# Nanobody side chains against a helical face of a DoxX family protein

A helical surface rich in alanine, leucine and aromatic rings offers few side chains for hydrogen bonding or charge pairing, yet a binder has to tell it apart from other greasy surfaces. This site on a DoxX family protein posed that problem for a series of nanobody variants. Both structures and outcomes were computed rather than measured, with each change assessed at a modelled interface.

Target sequence: MFNYMNNLYIAKEMYNAGKGKLQGNEDLAKLFDEFGYSEEMMKVVGGVETAGAVLLALSIFSKKFNQAGALLVEGVMLGAIYSHLKAGHGYDATKNARNILALNTTSLLTSFKKDK

Starting nanobody: EVQLVESGGGLVQPGGSLRLSCAASGFTFDDYPMSWVRQAPGKGLEWVATIIDVPDLRYYVDSVKGRFTISRDNAKKSLYLQMNSLRAEDTAVYYCARIDPEFENARDAEKFEHRGQGTLVTVSS

In silico complex, binder last:
């Protein structure tokens, strides 16, 4: 059964990833350059990841926060998988994004279930 | 076995301050968001504040906003509530509470399964 502690795990991963991008981490900037994206786009992605993280952490107050945060994370993880494959980094490079995507998809679907 | 032990309550005049402490044991303290809830005489439980470490988020019921500060020290496995500018309506038994994995709404104080014995705060002239 999916629960809030899984949302918090996703939130922690997204918060750390977003913080690195917003701070202009040089290794991440190099990676985004390999994707064909600008540093400005990297910071936009970092902002979305951070917003998703905060919303998922706030899901203890409302399913609407779960829904909004999970939607943001879903989009970013799908984008990350696509970008790695398009850049020729290989299937193994997508492992972390795929793992988070699986947990996040479960969280997203659960967030629409009616309370009993 | 999860154990939460509150301390620091007492009698204080309006406008005064108190600092509540909660010692936690029997679980991995660092992994859980923590809350304070309170119960005024003859009333139900009221959610007061919640702290989340990562992201670093702290939320308060409107009636205490700006006066109370929730904090934690993970090395000491302790949760704190600094209460300033106390008012008569803050009189209550204060409980330290752990957010459980199946908990769906932190503002629903009645559903906390893991809370301590409480510490009494009396604000009176």
């Amino acid at each position: 059964m999916f629960n809030y502690m899984n949302n918090l795990y996703i939130a922690k991963e997204m918060y750390n990833a977003g913080k690195g991008k917003l701070q202009g981490n040089e290794d991440l900037a190099k990676l985004f350059d390999e994707f064909g994206y600008s540093e400005e786009m990297m910071k936009v992605v970092g902002g979305v990841e951070t917003a998703g993280a905060v919303l998922l952490a706030l899901s203890i107050f409302s399913k609407k926060f779960n829904q909004a945060g999970a939607l943001l994370v879903e989009g970013v993880m799908l984008g990350a998988i696509y970008s790695h494959l398009k850049a020729g980094h290989g299937y193994d490079a997508t492992k972390n994004a795929r793992n988070i995507l699986a947990l996040n998809t479960t969280s997203l679907l659960t967030s629409f279930k009616k309370d009993k | 076995e999860v154990q939460l032990v509150e301390s620091g309550g007492g009698l204080v005049q309006p406008g005064g301050s108190l600092r509540l402490s909660c010692a936690a044991s029997g679980f991995t303290f660092d992994d859980y968001p923590m809350s304070w809830v309170r119960q005024a005489p003859g009333k139900g439980l009221e959610w007061v504040a919640t702290i989340i470490d990562v992201p670093d988020l702290r939320y308060y019921v409107d009636s205490v906003k700006g006066r109370f500060t929730i904090s934690r020290d993970n090395a000491k496995k302790s949760l704190y509530l600094q209460m300033n500018s106390l008012r008569a309506e803050d009189t209550a038994v204060y409980y330290c509470a752990r957010i459980d994995p199946e908990f769906e709404n932190a503002r629903d104080a009645e559903k906390f399964e893991h809370r301590g014995q409480g510490t009494l705060v009396t604000v009176s002239s």

Numbering is sequential along each chain and follows no antibody scheme. Each variant was made from the best design so far and compared with it.

## 1. p.Asp56Asn

The change p.Asp56Asn left predicted affinity about the same and was not kept. Neither side chain at this CDR2 position made lasting contact with the target, so the charge probably mattered little.

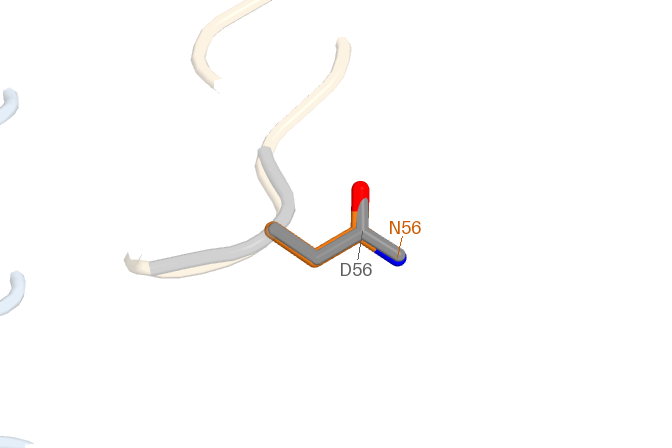
In p.Asp56Asn, the old side chain is gray and the new one orange, with no target residue (blue in other close-ups) near enough to draw. The close-ups each come from a single predicted structure, whose polar contacts are dashed; some don't hold up in repeat predictions, and the text doesn't count them.

## 2. p.Arg107Gly

With p.Arg107Gly, the design ranked lower. Arg107 in CDR3 had rested against target Phe61, and the glycine variant could not be placed reliably. Losing the side chain may have uncovered the ring and loosened the loop.

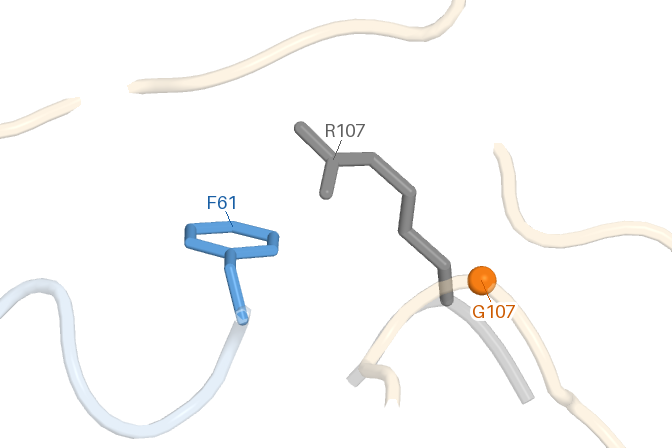
The change p.Arg107Gly is shown beside target Phe61.

## 3. p.Glu104Asn

The p.Glu104Asn variant ranked about level with the start and was set aside. Glu104 in CDR3 had sat near the like charge of target Asp115, whereas asparagine formed a hydrogen bond to it. The contacts did not explain why this friendlier pairing brought no gain.

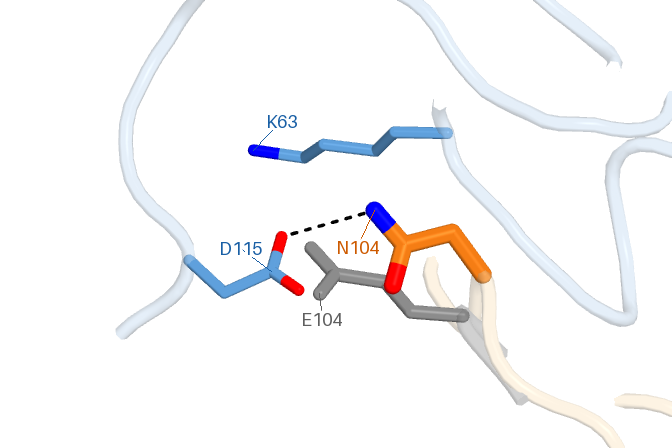
Target Lys63 and Asp115 are drawn with p.Glu104Asn.

## 4. p.Tyr59Met

Predicted affinity rose with p.Tyr59Met, which gave a new best design so far. Both residues at this CDR2 position lay against target Leu58 and Phe61. Flexible, nonpolar methionine may have fitted these partners better than a rigid ring did.

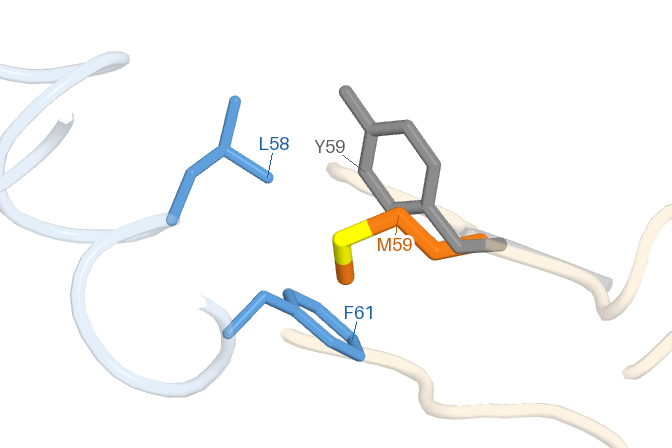
The change p.Tyr59Met appears with target Leu58 and Phe61.

## 5. p.Glu104Arg

The change p.Glu104Arg was predicted to weaken binding greatly. Reversing the charge near target Asp115 might have offered a salt bridge, but no dependable binding arrangement emerged. Since asparagine had been tolerated, arginine's size or positive charge was a likelier cause than loss of the acid.

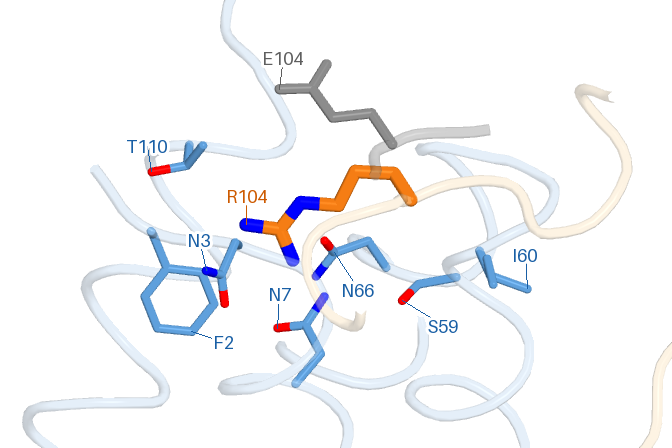
Laid onto the earlier pose, p.Glu104Arg is shown with target residues including Asn3, Asn7, Ser59 and Ile60.

## 6. p.Thr50Asp/p.Met59Tyr/p.Arg107Ile

Together, p.Thr50Asp/p.Met59Tyr/p.Arg107Ile ranked far lower. Binder Thr50 in CDR2 had grazed target Phe61, while binder Met59 and Arg107 had pressed against that ring. The variant's placement was uncertain. Restoring tyrosine undid an earlier gain, and a carboxylate beside the ring may have added a cost, but the contributions could not be separated.

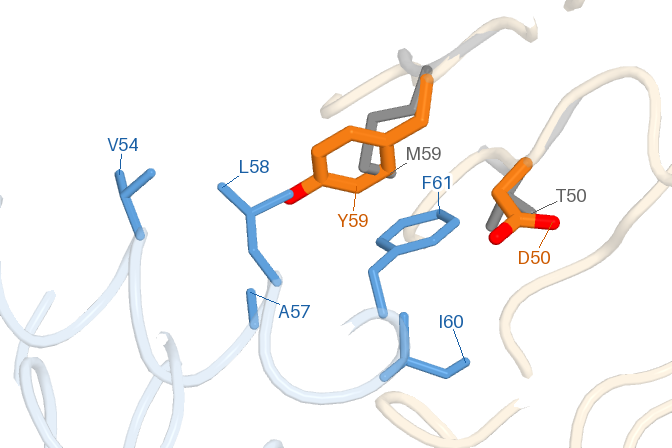
The changes p.Thr50Asp/p.Met59Tyr are overlaid on the earlier pose with target Val54, Ala57, Leu58, Ile60 and Phe61.

## 7. p.Pro55Ala

The modelled interface improved greatly with p.Pro55Ala, which was carried forward alongside Met59. Proline in CDR2 had touched target Tyr15, Val54 and Ala57, and alanine retained only Tyr15. However, binder Val54 gained contacts with target Ala11 and Ala57, and binder Thr50 settled against target Phe61. Removing the proline ring probably let the rest of the loop sit closer.

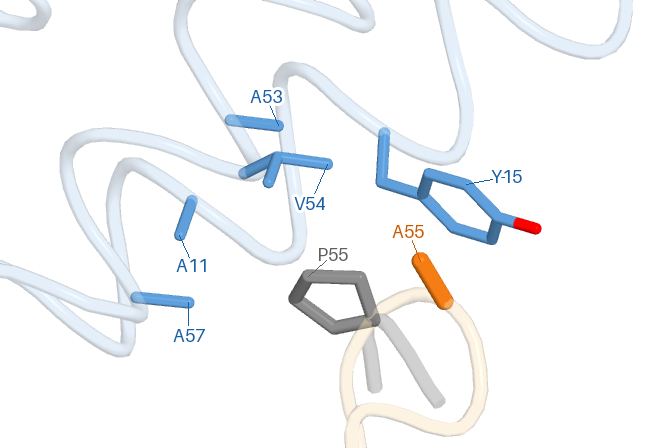
Target Ala11, Tyr15, Ala53, Val54 and Ala57 are shown around p.Pro55Ala.

## 8. p.Arg107Phe

The change p.Arg107Phe was predicted to impair binding. Phenylalanine met target Phe61 as arginine had, but the backbone hydrogen bond between binder Pro101 and target Tyr4 disappeared. Accommodating the rigid ring may have shifted CDR3.

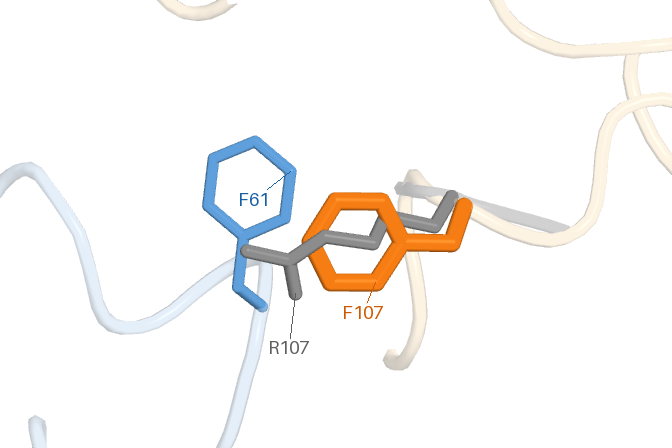
The change p.Arg107Phe is drawn next to target Phe61.

## 9. p.Ala55Pro/p.Met59Tyr/p.Asn105Gly

Predicted affinity fell sharply with p.Ala55Pro/p.Met59Tyr/p.Asn105Gly. Binder Ala55 had contacted target Tyr15, binder Met59 had covered target Leu58 and Phe61, and Asn105 in CDR3 had brushed target Ile60 and Phe61. The new complex was too uncertain to interpret. Reversing both earlier gains could account for the fall, leaving glycine's effect unknown.

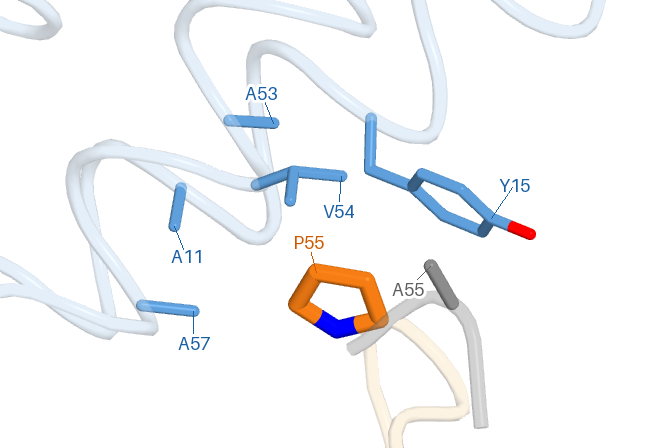
The change p.Ala55Pro appears among target Ala11, Tyr15, Ala53, Val54 and Ala57.

## 10. p.Ala55Tyr/p.Asp100Tyr/p.Glu104Leu

The variant p.Ala55Tyr/p.Asp100Tyr/p.Glu104Leu ranked far lower and had no well-defined position on the target. Beforehand, binder Ala55 had met target Tyr15, Asp100 in CDR3 had lacked a steady partner, and binder Glu104 had lain near target Asp115. Tyrosine may have been too large at position 55, though either CDR3 change could also have contributed.

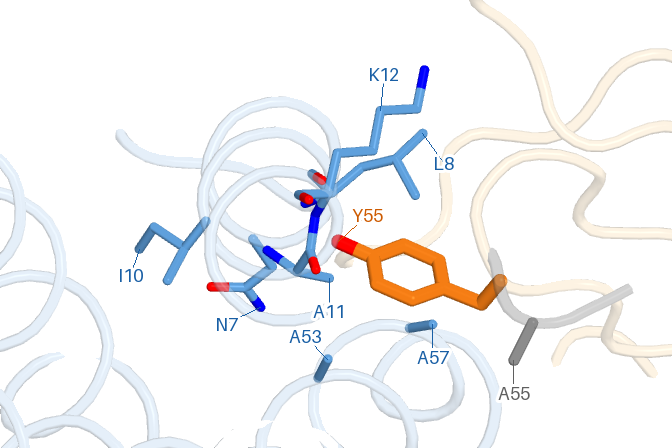
Superimposed on the earlier pose, p.Ala55Tyr is shown with target residues including Leu8, Ala11, Ala53 and Ala57.

## 11. p.Asp30Ser/p.Glu102Asp/p.Phe103Leu

The combination p.Asp30Ser/p.Glu102Asp/p.Phe103Leu was predicted to strengthen binding, and all three changes were kept. Position 30 in CDR1 gave up a marginal contact with target Lys12, as did position 102 in CDR3 with target Met1 and Asn3. Binder Leu103 reached target Ile60, whereas phenylalanine had found no steady partner.

Target Tyr4 gained contact with binder Ile99, while losing its contact with binder Pro33 and its backbone hydrogen bond to binder Pro101. The new aliphatic packing may have outweighed these losses, but no single change could be credited.

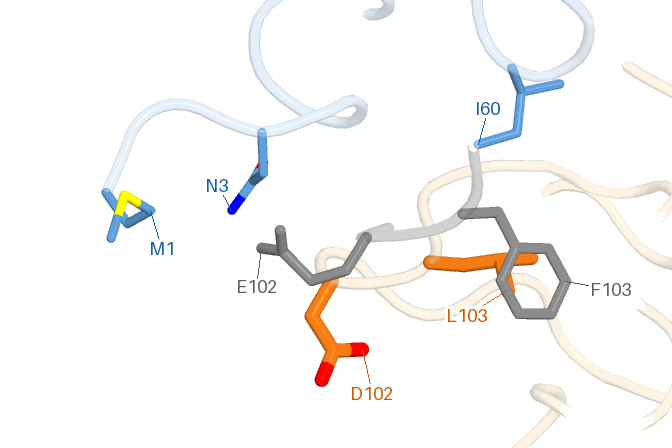
The changes p.Glu102Asp/p.Phe103Leu are drawn with target Met1, Asn3 and Ile60.

## 12. p.Met59Thr/p.Pro101Val/p.Glu104Val

With p.Met59Thr/p.Pro101Val/p.Glu104Val, the modelled interface deteriorated severely, and no new contacts could be trusted. Threonine may have lacked methionine's reach toward target Leu58 and Phe61. In CDR3, valines replaced a proline resting on target Met5 and the acid near target Asp115, possibly reshaping the loop. These effects were not separable.

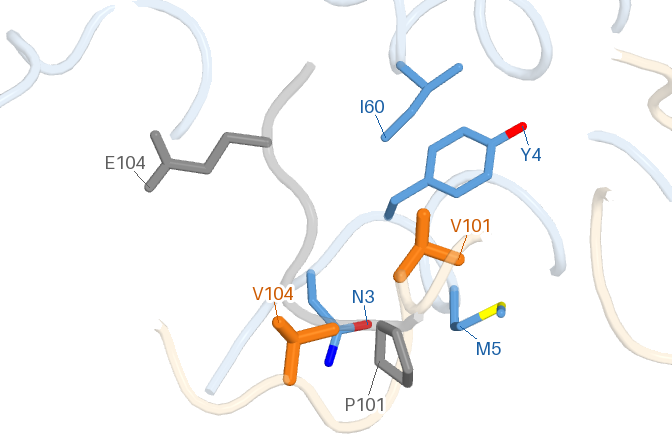
The changes p.Pro101Val/p.Glu104Val are laid onto the earlier pose beside target Asn3, Tyr4, Met5 and Ile60.

## 13. p.Met59Asp

A large fall in predicted affinity followed p.Met59Asp. Aspartate kept methionine's contact with target Phe61 but lost target Leu58, and binder Ile99 parted from target Tyr4. A short, charged side chain probably covered this nonpolar patch poorly while paying to shed its water.

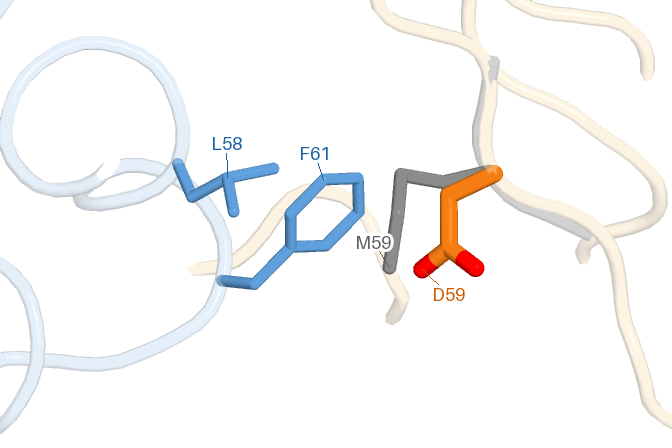
Target Leu58 and Phe61 are shown with p.Met59Asp.

## 14. p.Val54Ser

The change p.Val54Ser was predicted to impair binding severely. Valine in CDR2 had nestled against target Tyr15 and Ala57, whereas the serine variant found no convincing placement. Smaller and polar, serine likely could not replace that hydrophobic packing.

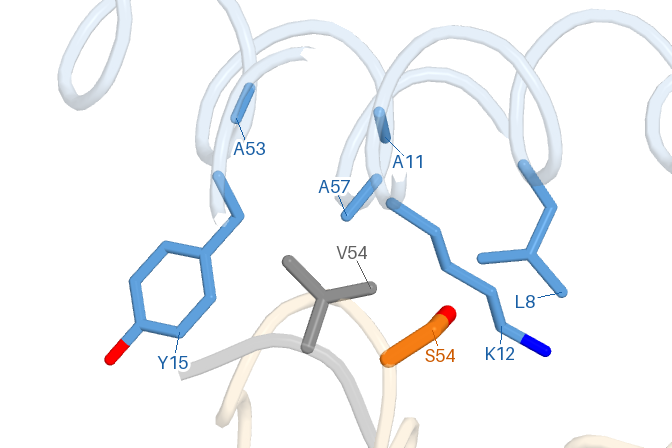
Overlaid on the earlier pose, p.Val54Ser appears with target residues including Ala11, Lys12, Tyr15 and Ala57.

## 15. p.Leu103Arg/p.Asn105Tyr/p.Ala106Asp

The design carrying p.Leu103Arg/p.Asn105Tyr/p.Ala106Asp ranked far lower, and its orientation on the target was unresolved. In CDR3, Leu103 had contacted target Ile60, and Asn105 had skimmed target Ile60 and Phe61. Binder Ala106 had lain against both and shared a backbone hydrogen bond with Ile60. Added charge and bulk probably suited this close, nonpolar fit poorly, though no change was tested alone.

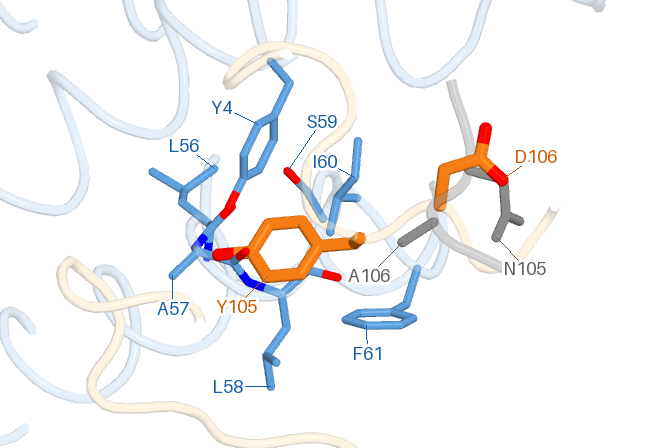
The changes p.Asn105Tyr/p.Ala106Asp are set on the earlier pose with target residues including Tyr4, Ile60 and Phe61.

## 16. p.Ala55Phe/p.Asn105Ile/p.Arg107Met

Binding was predicted to weaken greatly with p.Ala55Phe/p.Asn105Ile/p.Arg107Met. Binder Ala55 had touched target Tyr15, and binder Asn105 had made only glancing contacts. Binder Arg107 had both leaned on target Phe61 and hydrogen-bonded to its backbone. No reliable complex was obtained for the variant. As in variant 10, crowding by a ring at position 55 was plausible but not isolated.

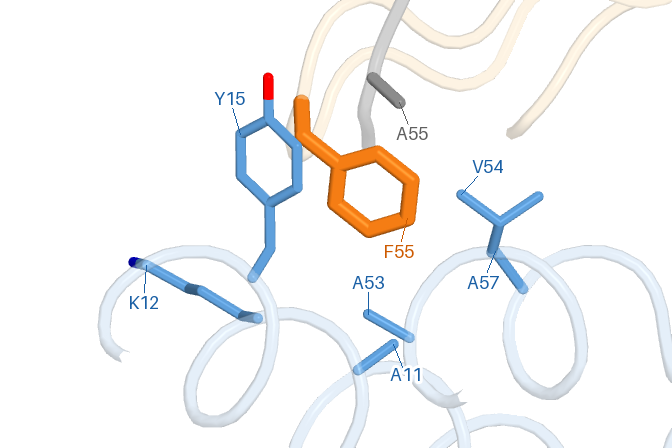
The change p.Ala55Phe is shown with target residues including Ala11, Tyr15, Val54 and Ala57.

## 17. p.Val54Ile

Predicted affinity held about steady with p.Val54Ile, so valine stayed. Isoleucine preserved the contacts with target Tyr15 and Ala57 and added target Ala11 and Lys12. Taken with the serine result, this suggested that nonpolar character mattered more than extra reach.

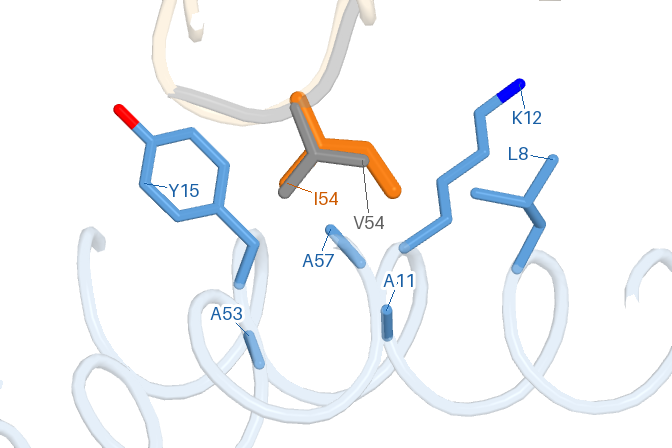
The change p.Val54Ile is drawn with target residues including Ala11, Lys12, Tyr15 and Ala57.

## 18. p.Arg107Leu

The p.Arg107Leu variant ranked about the same and was not adopted. Leucine lost arginine's hydrogen bond to the backbone of target Phe61 but still lay against that residue. Given the glycine and phenylalanine results, an aliphatic chain seemed more useful here than the charge itself.

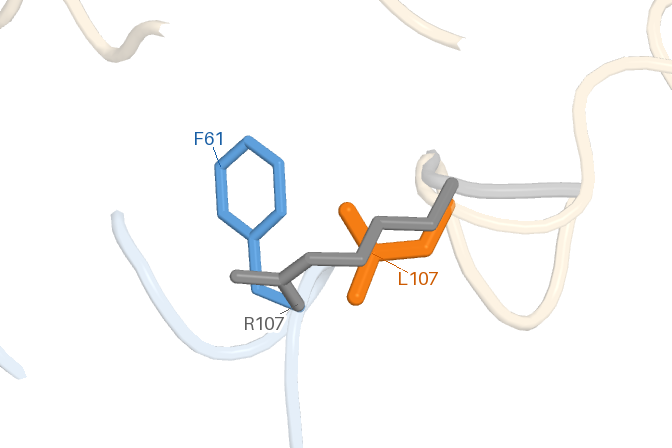
The change p.Arg107Leu appears beside target Phe61.

## The best design and what the predictions favored

Variant 11 was the best design overall and ranked far higher than the start. It carried p.Asp30Ser/p.Pro55Ala/p.Tyr59Met/p.Glu102Asp/p.Phe103Leu, and its interface was predicted with confidence.

Final nanobody: EVQLVESGGGLVQPGGSLRLSCAASGFTFSDYPMSWVRQAPGKGLEWVATIIDVADLRMYVDSVKGRFTISRDNAKKSLYLQMNSLRAEDTAVYYCARIDPDLENARDAEKFEHRGQGTLVTVSS

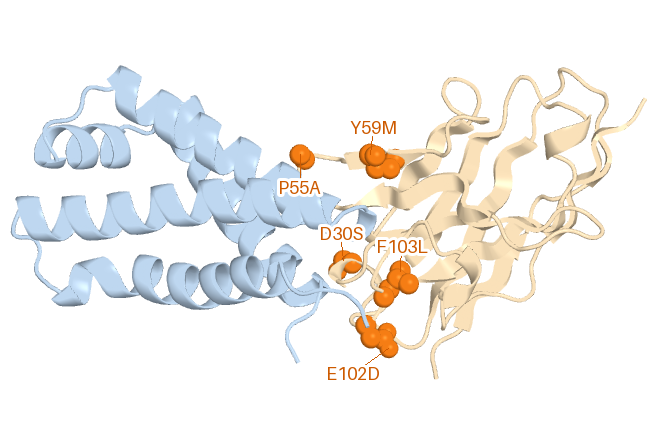
The whole final complex shows the target in pale blue and the binder in pale orange, with side chains that differ from the start as orange spheres.

The predictions favored nonpolar side chains sized to fit the helices. Around target Tyr15 and Ala57, this meant valine or isoleucine at binder position 54 and alanine rather than proline at 55. At target Leu58 and Phe61, methionine was preferred at binder position 59, while arginine or leucine at 107 joined binder Trp47 and Thr50 around the ring. Target Ile60 was met by binder Ile99, Leu103 and Ala106, the last adding a backbone hydrogen bond, although none of these was tested alone.

The predictions argued against serine at binder position 54, aspartate or tyrosine at 59, arginine at 104, and glycine or phenylalanine at 107. Aromatic rings at 55 and charges at 103 or 106 were suspect too, but only on evidence from combined changes. An extra contact or hydrogen bond did not by itself raise predicted affinity, and the designs that ranked highest kept compact or flexible hydrophobic groups against the target's nonpolar face.